# What a Winged Helix Asks of a Nanobody

The target was an ArnR1-like winged helix-turn-helix domain-containing protein from Candidatus Bathyarchaeota archaeon. The binder was a nanobody, a single antibody domain that reaches its target mainly through three loops, CDR1, CDR2 and CDR3.

Target sequence: MMSPRRSQLEIRLNILSAVRDGVDKPTRIMYAANMSWKPVQRILSHLVEQGLLEVRMNTESRQSKRLYVLTDKGANVIDYFEKAKEILSLEEVYAGD

Starting nanobody sequence: QVQLQESGGGLVQAGGSLRLSCAASGTLSGRSVMGWYRQAPGKEREFVATITSLGFTTYADSVKGRFTISRDNAKNTVYLQMNSLKPEDTAVYYCAVIPLNADGGIDVYFYWGQGTQVTVSS

Co-folded model of the target and the binder:
């Protein structure tokens, strides 16, 4: 069963929202995004470079694996997008049908 | 492989300043996050600051307003200016580099330096 293709904006907002909700490990972000690692890693690197996410060391792992954490800027992006959807009065107007 | 060399640690009186440097050498292709962590005796290693190659910075609350991270992308060097030092800042400070390349596996690790001792006396 295949979902319709998501826009690049939708994918990024889904990833940011997952991290806001506590999904911080790369494997779990892959699952939340429903994507393989290489494309997810490219998105994560862009979100980190733009300051929407930060990458930290997992102090509870012997392998010092990375974790992703939402920044204040990333939280503001989610909030602005959610407020814009509300102002436009539901997803039908925003989604164009 | 990336090799990291910290410098600039030492002994300083409370209220003083130190500037740490960390040069990265070896193969560092693509973008990376550079940063500093510290570890006091008997405590876990803790986050201090990071900076992206585009200059976005993040700080631990305990150091905001006192510490400034910067980087020189041409030299692959990260700096930590530490002002208004307190005895609580006493720790070994570790340089860290986190590669952001898409070609890395999911288990890509941080690269760490050997650490440099910072001691702040009363």
């Amino acid at each position: 069963m295949m979902s319709p293709r998501r826009s690049q904006l939708e994918i990024r907002l889904n990833i940011l929202s997952a991290v806001r909700d506590g999904v911080d490990k790369p494997t779990r972000i892959m699952y939340a995004a429903n994507m393989s690692w290489k494309p997810v890693q490219r998105i994560l690197s862009h979100l980190v470079e733009q300051g929407l996410l930060e990458v930290r060391m997992n102090t509870e792992s012997r392998q010092s694996k990375r974790l992703y954490v939402l920044t204040d800027k990333g939280a503001n992006v989610i909030d602005y997008f959610e407020k814009a959807k509300e102002i436009l009065s539901l997803e039908e107007v925003y989604a164009g049908d | 492989q990336v090799q990291l060399q910290e410098s600039g640690g030492g002994l300083v009186q409370a209220g003083g300043s130190l500037r740490l440097s960390c040069a990265a050498s070896g193969t560092l292709s693509g973008r990376s996050v550079m940063g500093w962590y510290r570890q006091a005796p008997g405590k876990e290693r803790e986050f201090v600051a990071t900076i992206t190659s585009l200059g976005f910075t993040t700080y631990a609350d305990s150091v905001k307003g006192r510490f400034t991270i910067s980087r020189d992308n041409a030299k692959n060097t990260v700096y930590l200016q530490m002002n208004s030092l307190k005895p609580e800042d006493t720790a070994v400070y570790y340089c860290a580099v986190i590669p952001l390349n898409a070609d890395g596996g999911i288990d890509v690790y941080f690269y760490w330096g050997q650490g440099t001792q910072v001691t702040v006396s009363s």

Residues are numbered sequentially along each chain, not by an antibody scheme. Nothing here was measured in a lab: the structures were computed, and each effect was called from a structure prediction model's own rating of the interface.

In the starting model, the nanobody sat across a helix and neighbouring strands of the target. From CDR1, R31 lay against target E49 and V33 against target V55. In CDR2, T52, S53 and L54 gathered around E49, F56 covered G51 and K73, and T58 hydrogen-bonded to E54.

CDR3 did much of the work. L100 nestled against S45, V48 and E49, I98 met V55, D107 formed a salt bridge with K65, and F110 spread over R56, M57 and R66. Framework residues Y37, R45, F47 and W112 filled in around R56 and M57. This was the first working design, and each variant was compared with the working design of its moment.

## 1. A102T

A102 sat in CDR3, where its backbone hydrogen-bonded to target Q41. The replacement was threonine. Once A102T was made, the binder was predicted to grip the target more loosely than the working design did, so alanine stayed. T102 kept only slight contact with W37 and Q41, and the backbone bond was gone. Threonine's extra bulk probably fitted poorly where tiny alanine had been.

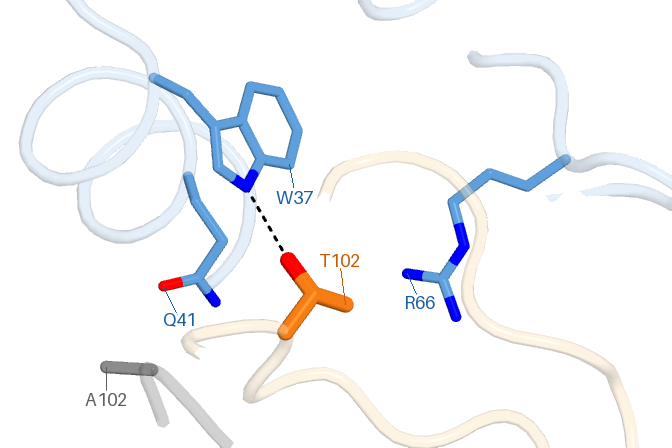
A102T with the old binder laid onto the new pose, showing the old side chain in gray, the new one in orange and target residues W37, Q41 and R66 in blue. The close-ups each come from a single predicted structure, whose polar contacts are dashed; the text follows the consensus of the predictions, so the two can differ.

## 2. S32L/D107G/F110N

This variant carried three replacements. In CDR1, S32 had only grazed E49. In CDR3, D107 held its salt bridge with K65, and F110 covered R56, M57 and R66. With S32L/D107G/F110N in place, the target was predicted to be engaged far worse than by the working design, which stayed unchanged. The model gave no trustworthy placement, so there are no new contacts to read. Losing D107's negative charge beside K65 may have hurt, but the three replacements cannot be separated.

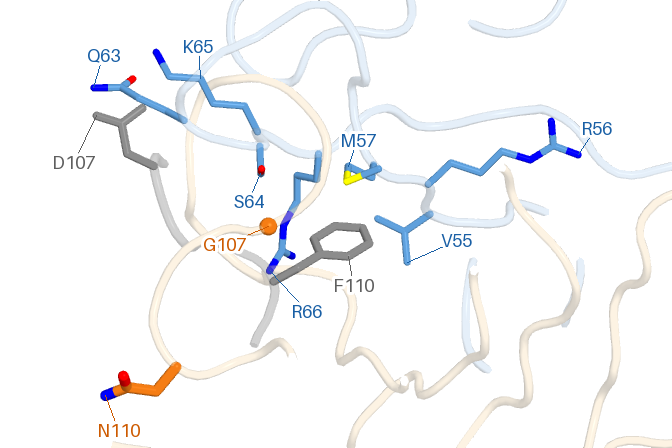
F110N and D107G, with the variant laid onto the earlier design's pose and target residues V55, R56, M57, Q63, S64, K65 and R66 drawn.

## 3. F56Y

F56, in CDR2, rested on target G51 and K73. Tyrosine is the same aromatic ring with a hydroxyl added. The binder bearing F56Y was predicted to perform about like the working design, and phenylalanine was kept. Y56 touched E49, Q50 and G51 and hydrogen-bonded to K73. The two side chains are so alike in size and aromaticity that a small net effect is plausible.

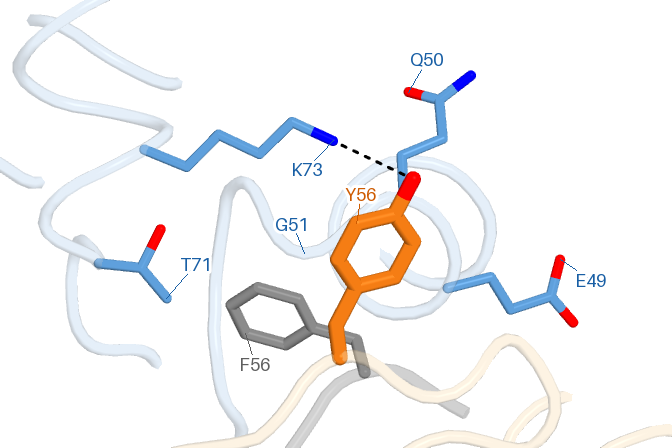
F56Y, with target residues E49, Q50, G51, T71 and K73 drawn.

## 4. L100R

L100 sat in CDR3, its side chain against S45, V48 and E49 and its backbone hydrogen-bonded to Q41. The replacement was arginine, which is longer and positively charged. L100R: by prediction, a far worse binder, and leucine stayed. The model could not place the variant reliably, so its contacts say nothing. The likely trouble was size, since arginine is much larger than the leucine that had fitted there.

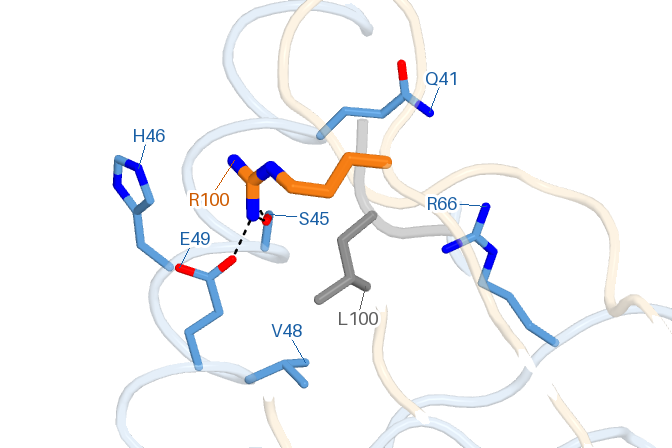
L100R, with target residues Q41, S45, H46, V48, E49 and R66 drawn.

## 5. P99E

Next door, P99 offered its backbone to a hydrogen bond with target R66. The replacement was glutamate. With P99E, the binder appeared in the model to bind the target less tightly, and proline stayed. E99 made no lasting contact with the target. Elsewhere, V33 let go of V55, R45 of M57, and T52 of V48. That wider loosening, more than the change at position 99 itself, may account for the result.

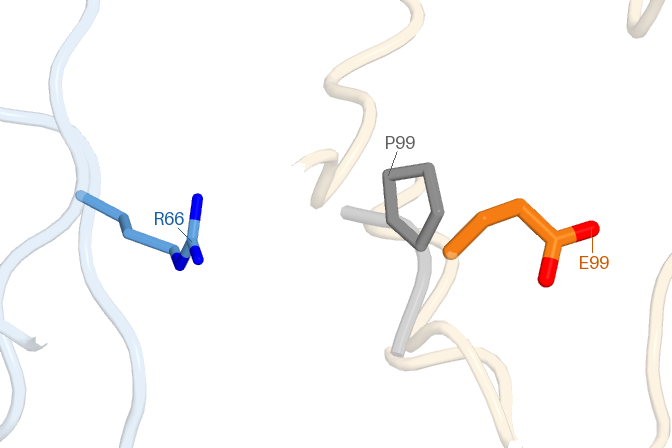
P99E, with target residue R66 drawn.

## 6. S32G/V33P/L100F

Two of these replacements fell in CDR1, where S32 grazed E49 and V33 lay against V55. The third returned to L100, with its contacts to Q41, S45, V48 and E49. Once S32G/V33P/L100F was made, the binder was predicted to grip the target far more loosely than the working design did, and none of the three was kept. Again there was no dependable pose. Phenylalanine is bulkier than leucine, so crowding at position 100 is a reasonable suspicion, but the rigid proline at 33 could equally have contributed.

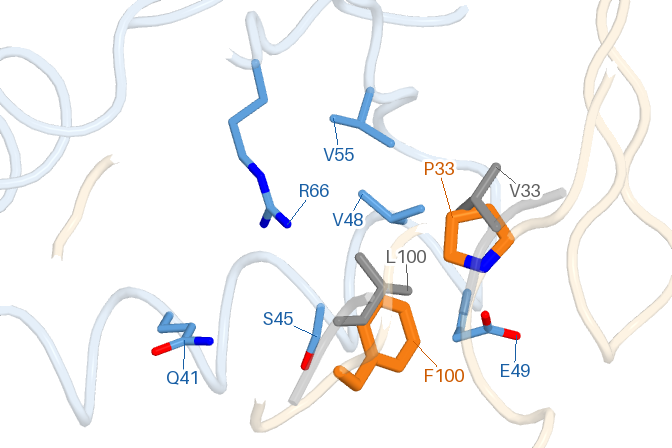
L100F and V33P, with target residues Q41, S45, V48, E49, V55 and R66 drawn.

## 7. T52Y/P99Y/D103K

T52, in CDR2, lay against V48 and E49. P99 made its backbone bond to R66, while D103, also in CDR3, had no lasting contact with the target. With T52Y/P99Y/D103K in place, the target was predicted to be engaged far worse than by the working design, which carried on as before. The model settled on no credible arrangement. Tyrosine is much larger than threonine, so crowding at position 52 may have played a part, though nothing here isolates it.

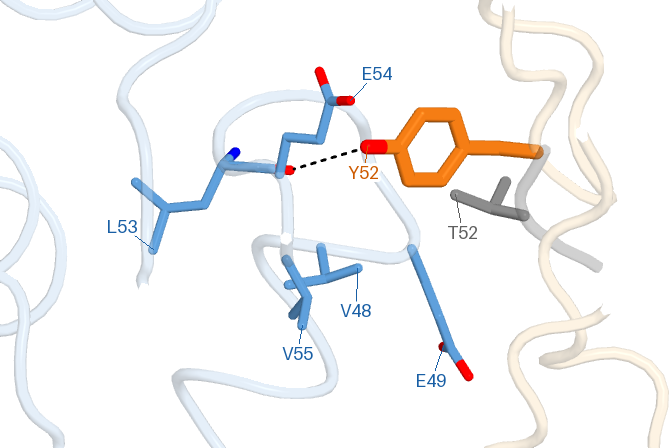
T52Y, with target residues V48, E49, L53, E54 and V55 drawn.

## 8. Y109E

Y109, late in CDR3, made only passing contact with target Q63 and S64. The replacement was glutamate, smaller and negatively charged. The binder bearing Y109E was predicted to outperform the working design, and it became the new one.

E109 now lay against K65. D107 gave up its salt bridge with K65, touching P26 and S64 instead and hydrogen-bonding to S64, while V108 and F110 drew away from R66. The likely gain was the pairing of a negative side chain with positive K65.

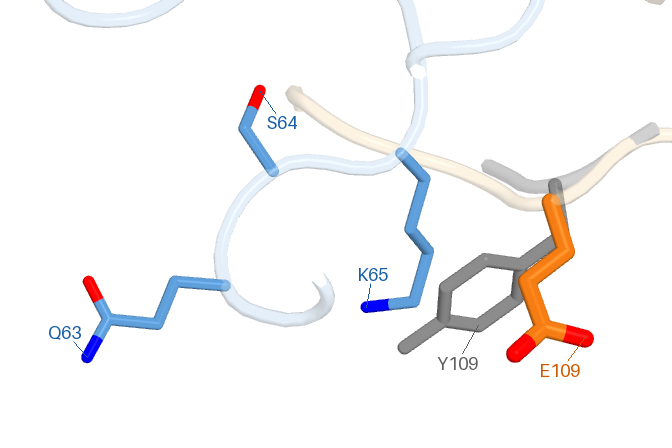
Y109E, with target residues Q63, S64 and K65 drawn.

## 9. T58R/I98Q/L100W

With E109 in place, three more positions changed together. T58, in CDR2, touched and hydrogen-bonded to E54. In CDR3, I98 met V55, and L100 held its place by Q41, S45, V48 and E49. T58R/I98Q/L100W: by prediction, a far worse binder, and all three were dropped. No reliable pose came back. Tryptophan's bulk at position 100 is one plausible cause, and glutamine's polarity against V55 is another.

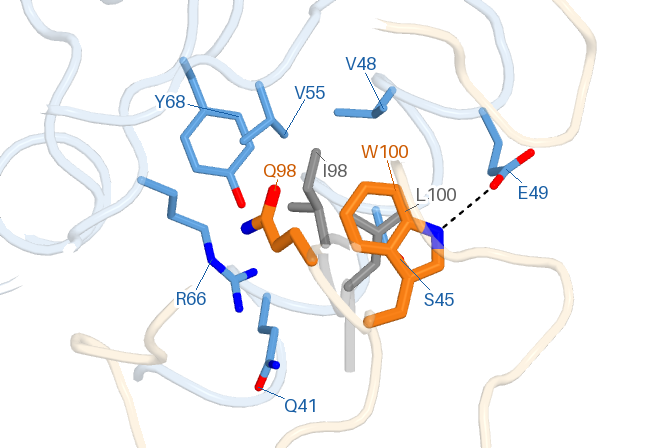
L100W and I98Q, with target residues Q41, S45, V48, E49, V55, R66 and Y68 drawn.

## 10. T50N

T50, at the start of CDR2, had no lasting contact with the target. The replacement was asparagine, whose side chain is longer and more polar. With T50N, the binder appeared in the model to bind the target about as tightly, and threonine stayed for now.

N50's side chain hydrogen-bonded to the backbone of V55. I98 also reached R66, and L100's backbone bonded to S45. Against that, S53 lost its side-chain bond to E49, and D107 lost its contact with P26 and its bond to S64. The gains and losses may simply have offset one another.

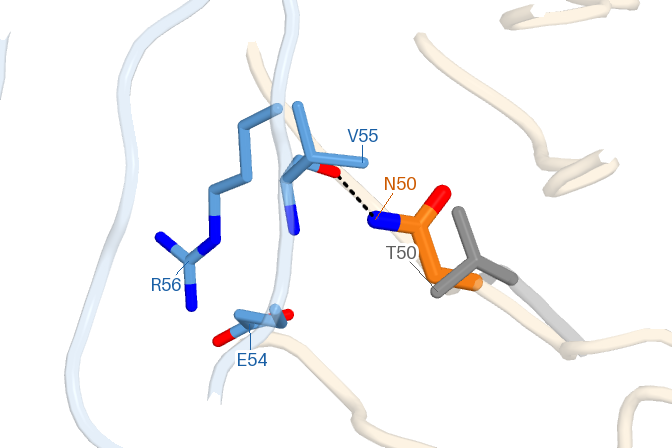
T50N, with target residues E54, V55 and R56 drawn.

## 11. A102Q/G105L/F110Y

All three replacements were in CDR3. A102 now rested on W37 and Q41, G105 only grazed W37, and F110 lay against R56 and M57. Once A102Q/G105L/F110Y was made, the binder was predicted to grip the target more loosely than the working design did, so none was carried forward.

Q102's backbone bonded to Q41, and L105 still only grazed W37. Y110 met M57 and K65, its side chain bonding to K65's backbone, but lost R56. I98 gained R56 and M57, and R45 exchanged M57 for a backbone bond to T59. D107 left P26, and V108 lost its backbone bond to R66. These mixed contacts do not clearly explain the decline.

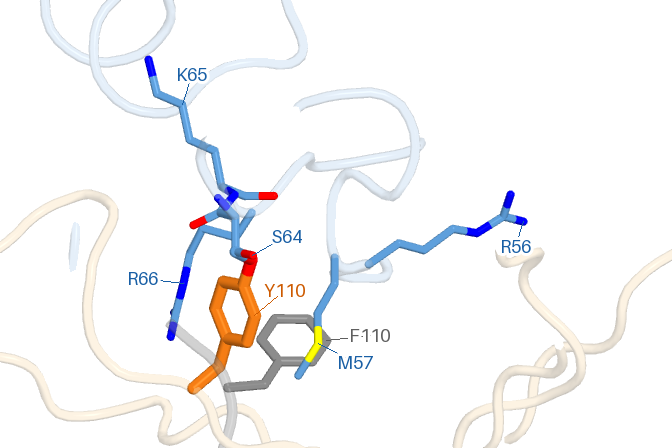
F110Y, with target residues R56, M57, S64, K65 and R66 drawn.

## 12. F56Y

F56Y came round again, now beside E109. In this working design, F56 rested on G51 alone. With F56Y in place, the target was predicted to be engaged about as well as by the working design, and phenylalanine stayed. Y56 also rested on G51, with no new hydrogen bond. One aromatic ring had replaced another of similar size, which fits the flat result.

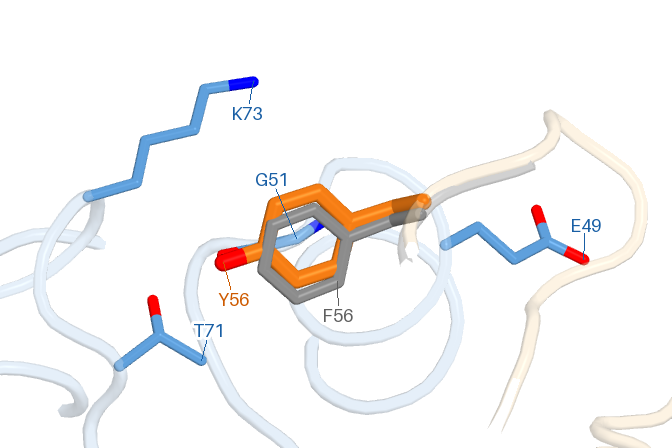
F56Y, with target residues E49, G51, T71 and K73 drawn.

## 13. F56Y/T58N/F110E

This variant joined F56Y to two other replacements. F56 rested on G51, T58 touched and hydrogen-bonded to E54, and F110 covered R56 and M57. The binder bearing F56Y/T58N/F110E was predicted to outperform the working design, so all three joined E109 in a new one.

The pose shifted. Y56 touched E49, Q50 and G51 and bonded to K73. N58 still met E54 but without the hydrogen bond. E110 reached M57, K65 and R66, forming a salt bridge with R66. R45 moved from M57 to T59, T52 lost V48 and E49, and binder E44 came near target E60, an unfavourable pairing of like charges. E110's charge beside R66 probably helped, but only F56Y had been tried alone.

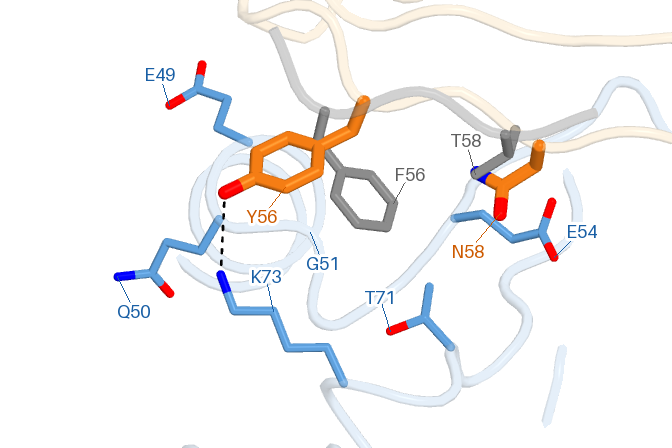
F56Y and T58N, with target residues E49, Q50, G51, E54, T71 and K73 drawn.

## 14. I106V

I106, in CDR3, no longer had any lasting contact with the target. Valine is slightly smaller and just as greasy. I106V: by prediction, no real change in binding, and isoleucine stayed. V106 made no lasting contact either. So mild a replacement, away from the target, would be expected to matter little.

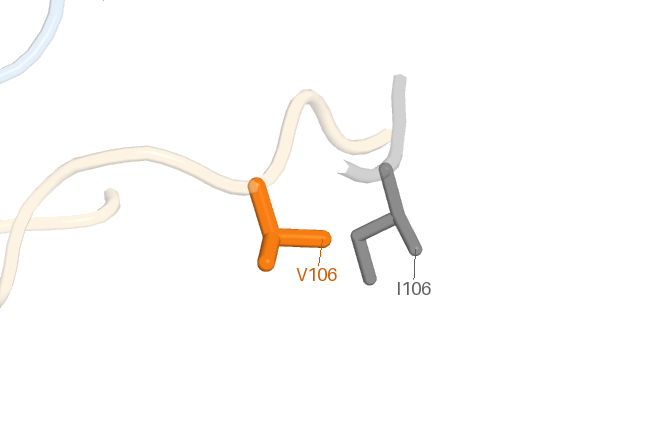
I106V with the old binder laid onto the new pose, where no target residue is close enough to be drawn.

## 15. R31K/Y56S/I98L

R31, in CDR1, touched E49 and formed a salt bridge with it. Y56, in CDR2, touched E49, Q50 and G51 and bonded to K73. I98, in CDR3, met V55, R56, M57 and R66. With R31K/Y56S/I98L, the binder appeared in the model to bind the target far less tightly, and the working design stood.

K31 still touched E49 but without the salt bridge. S56 only grazed G51, and L98 kept M57 and R66 but lost V55 and R56. E44 also moved away from E60, which should have helped if anything. Serine is too small to replace tyrosine's contacts, a likely part of the loss, though the three replacements came together.

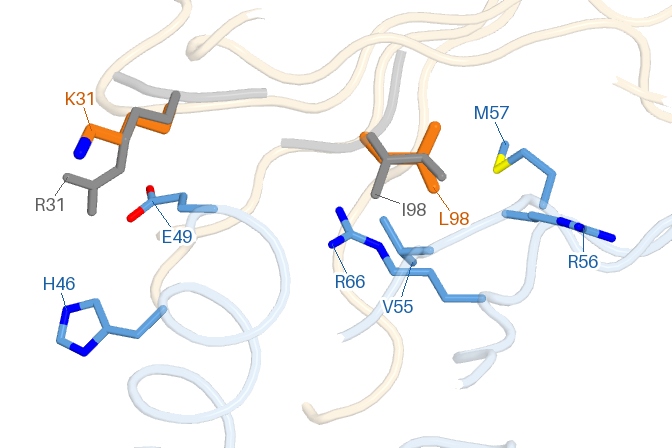
I98L and R31K, with target residues H46, E49, V55, R56, M57 and R66 drawn.

## 16. N58Y/I98L/P99D

N58 rested on E54, I98 met V55, R56, M57 and R66, and P99 held its backbone bond to R66. Once N58Y/I98L/P99D was made, the binder was predicted to grip the target about as tightly as the working design did, and none of the three was kept.

Y58 touched E54 and T71, and L98 gave up only R56. D99 had no lasting contact, so the backbone bond was lost. V108 gained R66 as E110 eased off it. Tyrosine's larger surface at 58 may have made up for losses elsewhere.

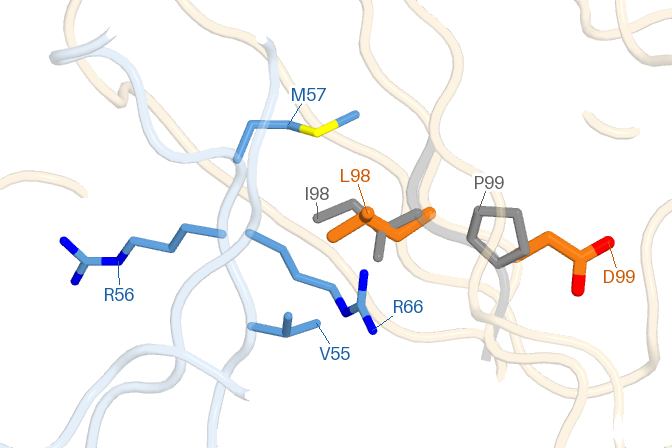
I98L and P99D, with target residues V55, R56, M57 and R66 drawn.

## 17. T50N/P99D/I106V

The last variant brought back three replacements seen before. T50 now grazed E54 and V55, P99 made its backbone bond to R66, and I106 had no lasting contact. With T50N/P99D/I106V in place, the target was predicted to be engaged better than by the working design, and all three were adopted.

N50's side chain hydrogen-bonded to E54 and to the backbone of V55. D99 and V106 made no lasting contact. V108 gained R66, while I98 and E110 touched it less. N50's polar contacts are the likeliest help, though T50N alone had been neutral in an earlier design, and P99D was never tried alone.

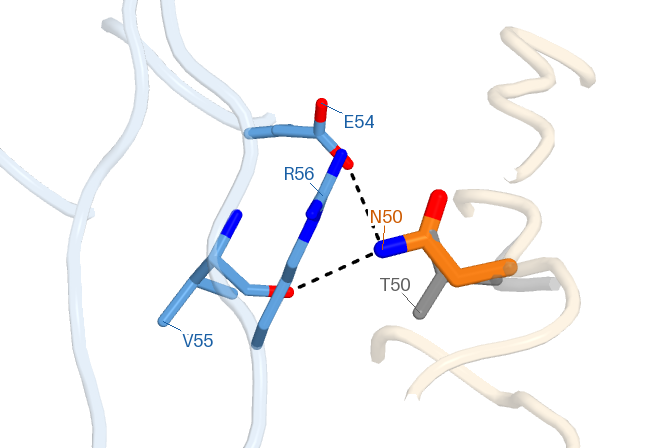
T50N, with target residues E54, V55 and R56 drawn.

## The design that emerged

The last working design was the best overall. It carried T50N/F56Y/T58N/P99D/I106V/Y109E/F110E and was predicted to bind far better than the starting nanobody, with a confidently modelled interface.

Final nanobody sequence: QVQLQESGGGLVQAGGSLRLSCAASGTLSGRSVMGWYRQAPGKEREFVANITSLGYTNYADSVKGRFTISRDNAKNTVYLQMNSLKPEDTAVYYCAVIDLNADGGVDVEEYWGQGTQVTVSS

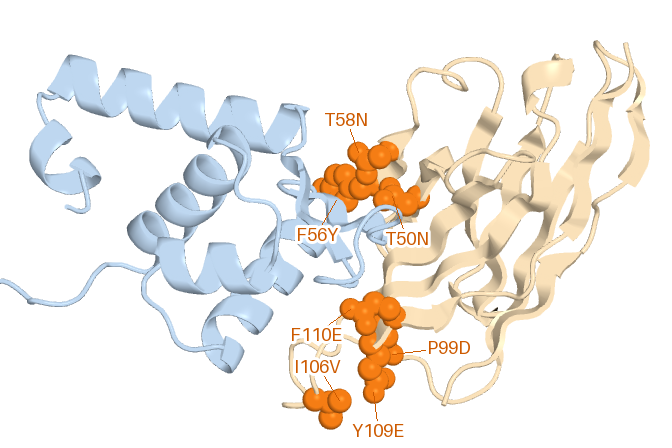
The whole final complex, with the target in pale blue, the binder in pale orange and the side chains that differ from the start as orange spheres.

## What this target wants from a binder

The predictions favor a compact, greasy centre with polar and charged contacts around it. At position 100, they favor leucine, which rests on target S45 and V48. Arginine there was far worse alone, and phenylalanine and tryptophan were far worse in company, so larger side chains look risky. Position 102 seems to want something small: threonine was worse alone, and glutamine was worse in company.

Position 98 faces V55, R56 and M57 and suits a greasy side chain. Leucine appeared in one far worse variant and one neutral one, so it may be tolerated; glutamine was seen only in a far worse combination. V33, against V55, is best left alone, since its only replacement, proline, belonged to another far worse variant.

Near target K65 and R66, the predictions favor negative charge. Y109E helped alone, and F110E helped in company, while asparagine and tyrosine at 110 appeared only in weaker variants. In CDR1, R31 pairs with E49, and keeping it looks prudent.

In CDR2, tyrosine or phenylalanine serves at position 56, whereas serine came with a large loss. Asparagine at 50 can bond to E54 and the V55 backbone, though its benefit showed only in company. Position 58, beside E54, accepted asparagine and tyrosine in company, while arginine arrived in a far worse group. Position 99 remains unsettled: glutamate was worse alone, yet aspartate was tolerated in company. Position 106 hardly seems to matter between isoleucine and valine. Whether any of these nanobodies really binds is still unknown.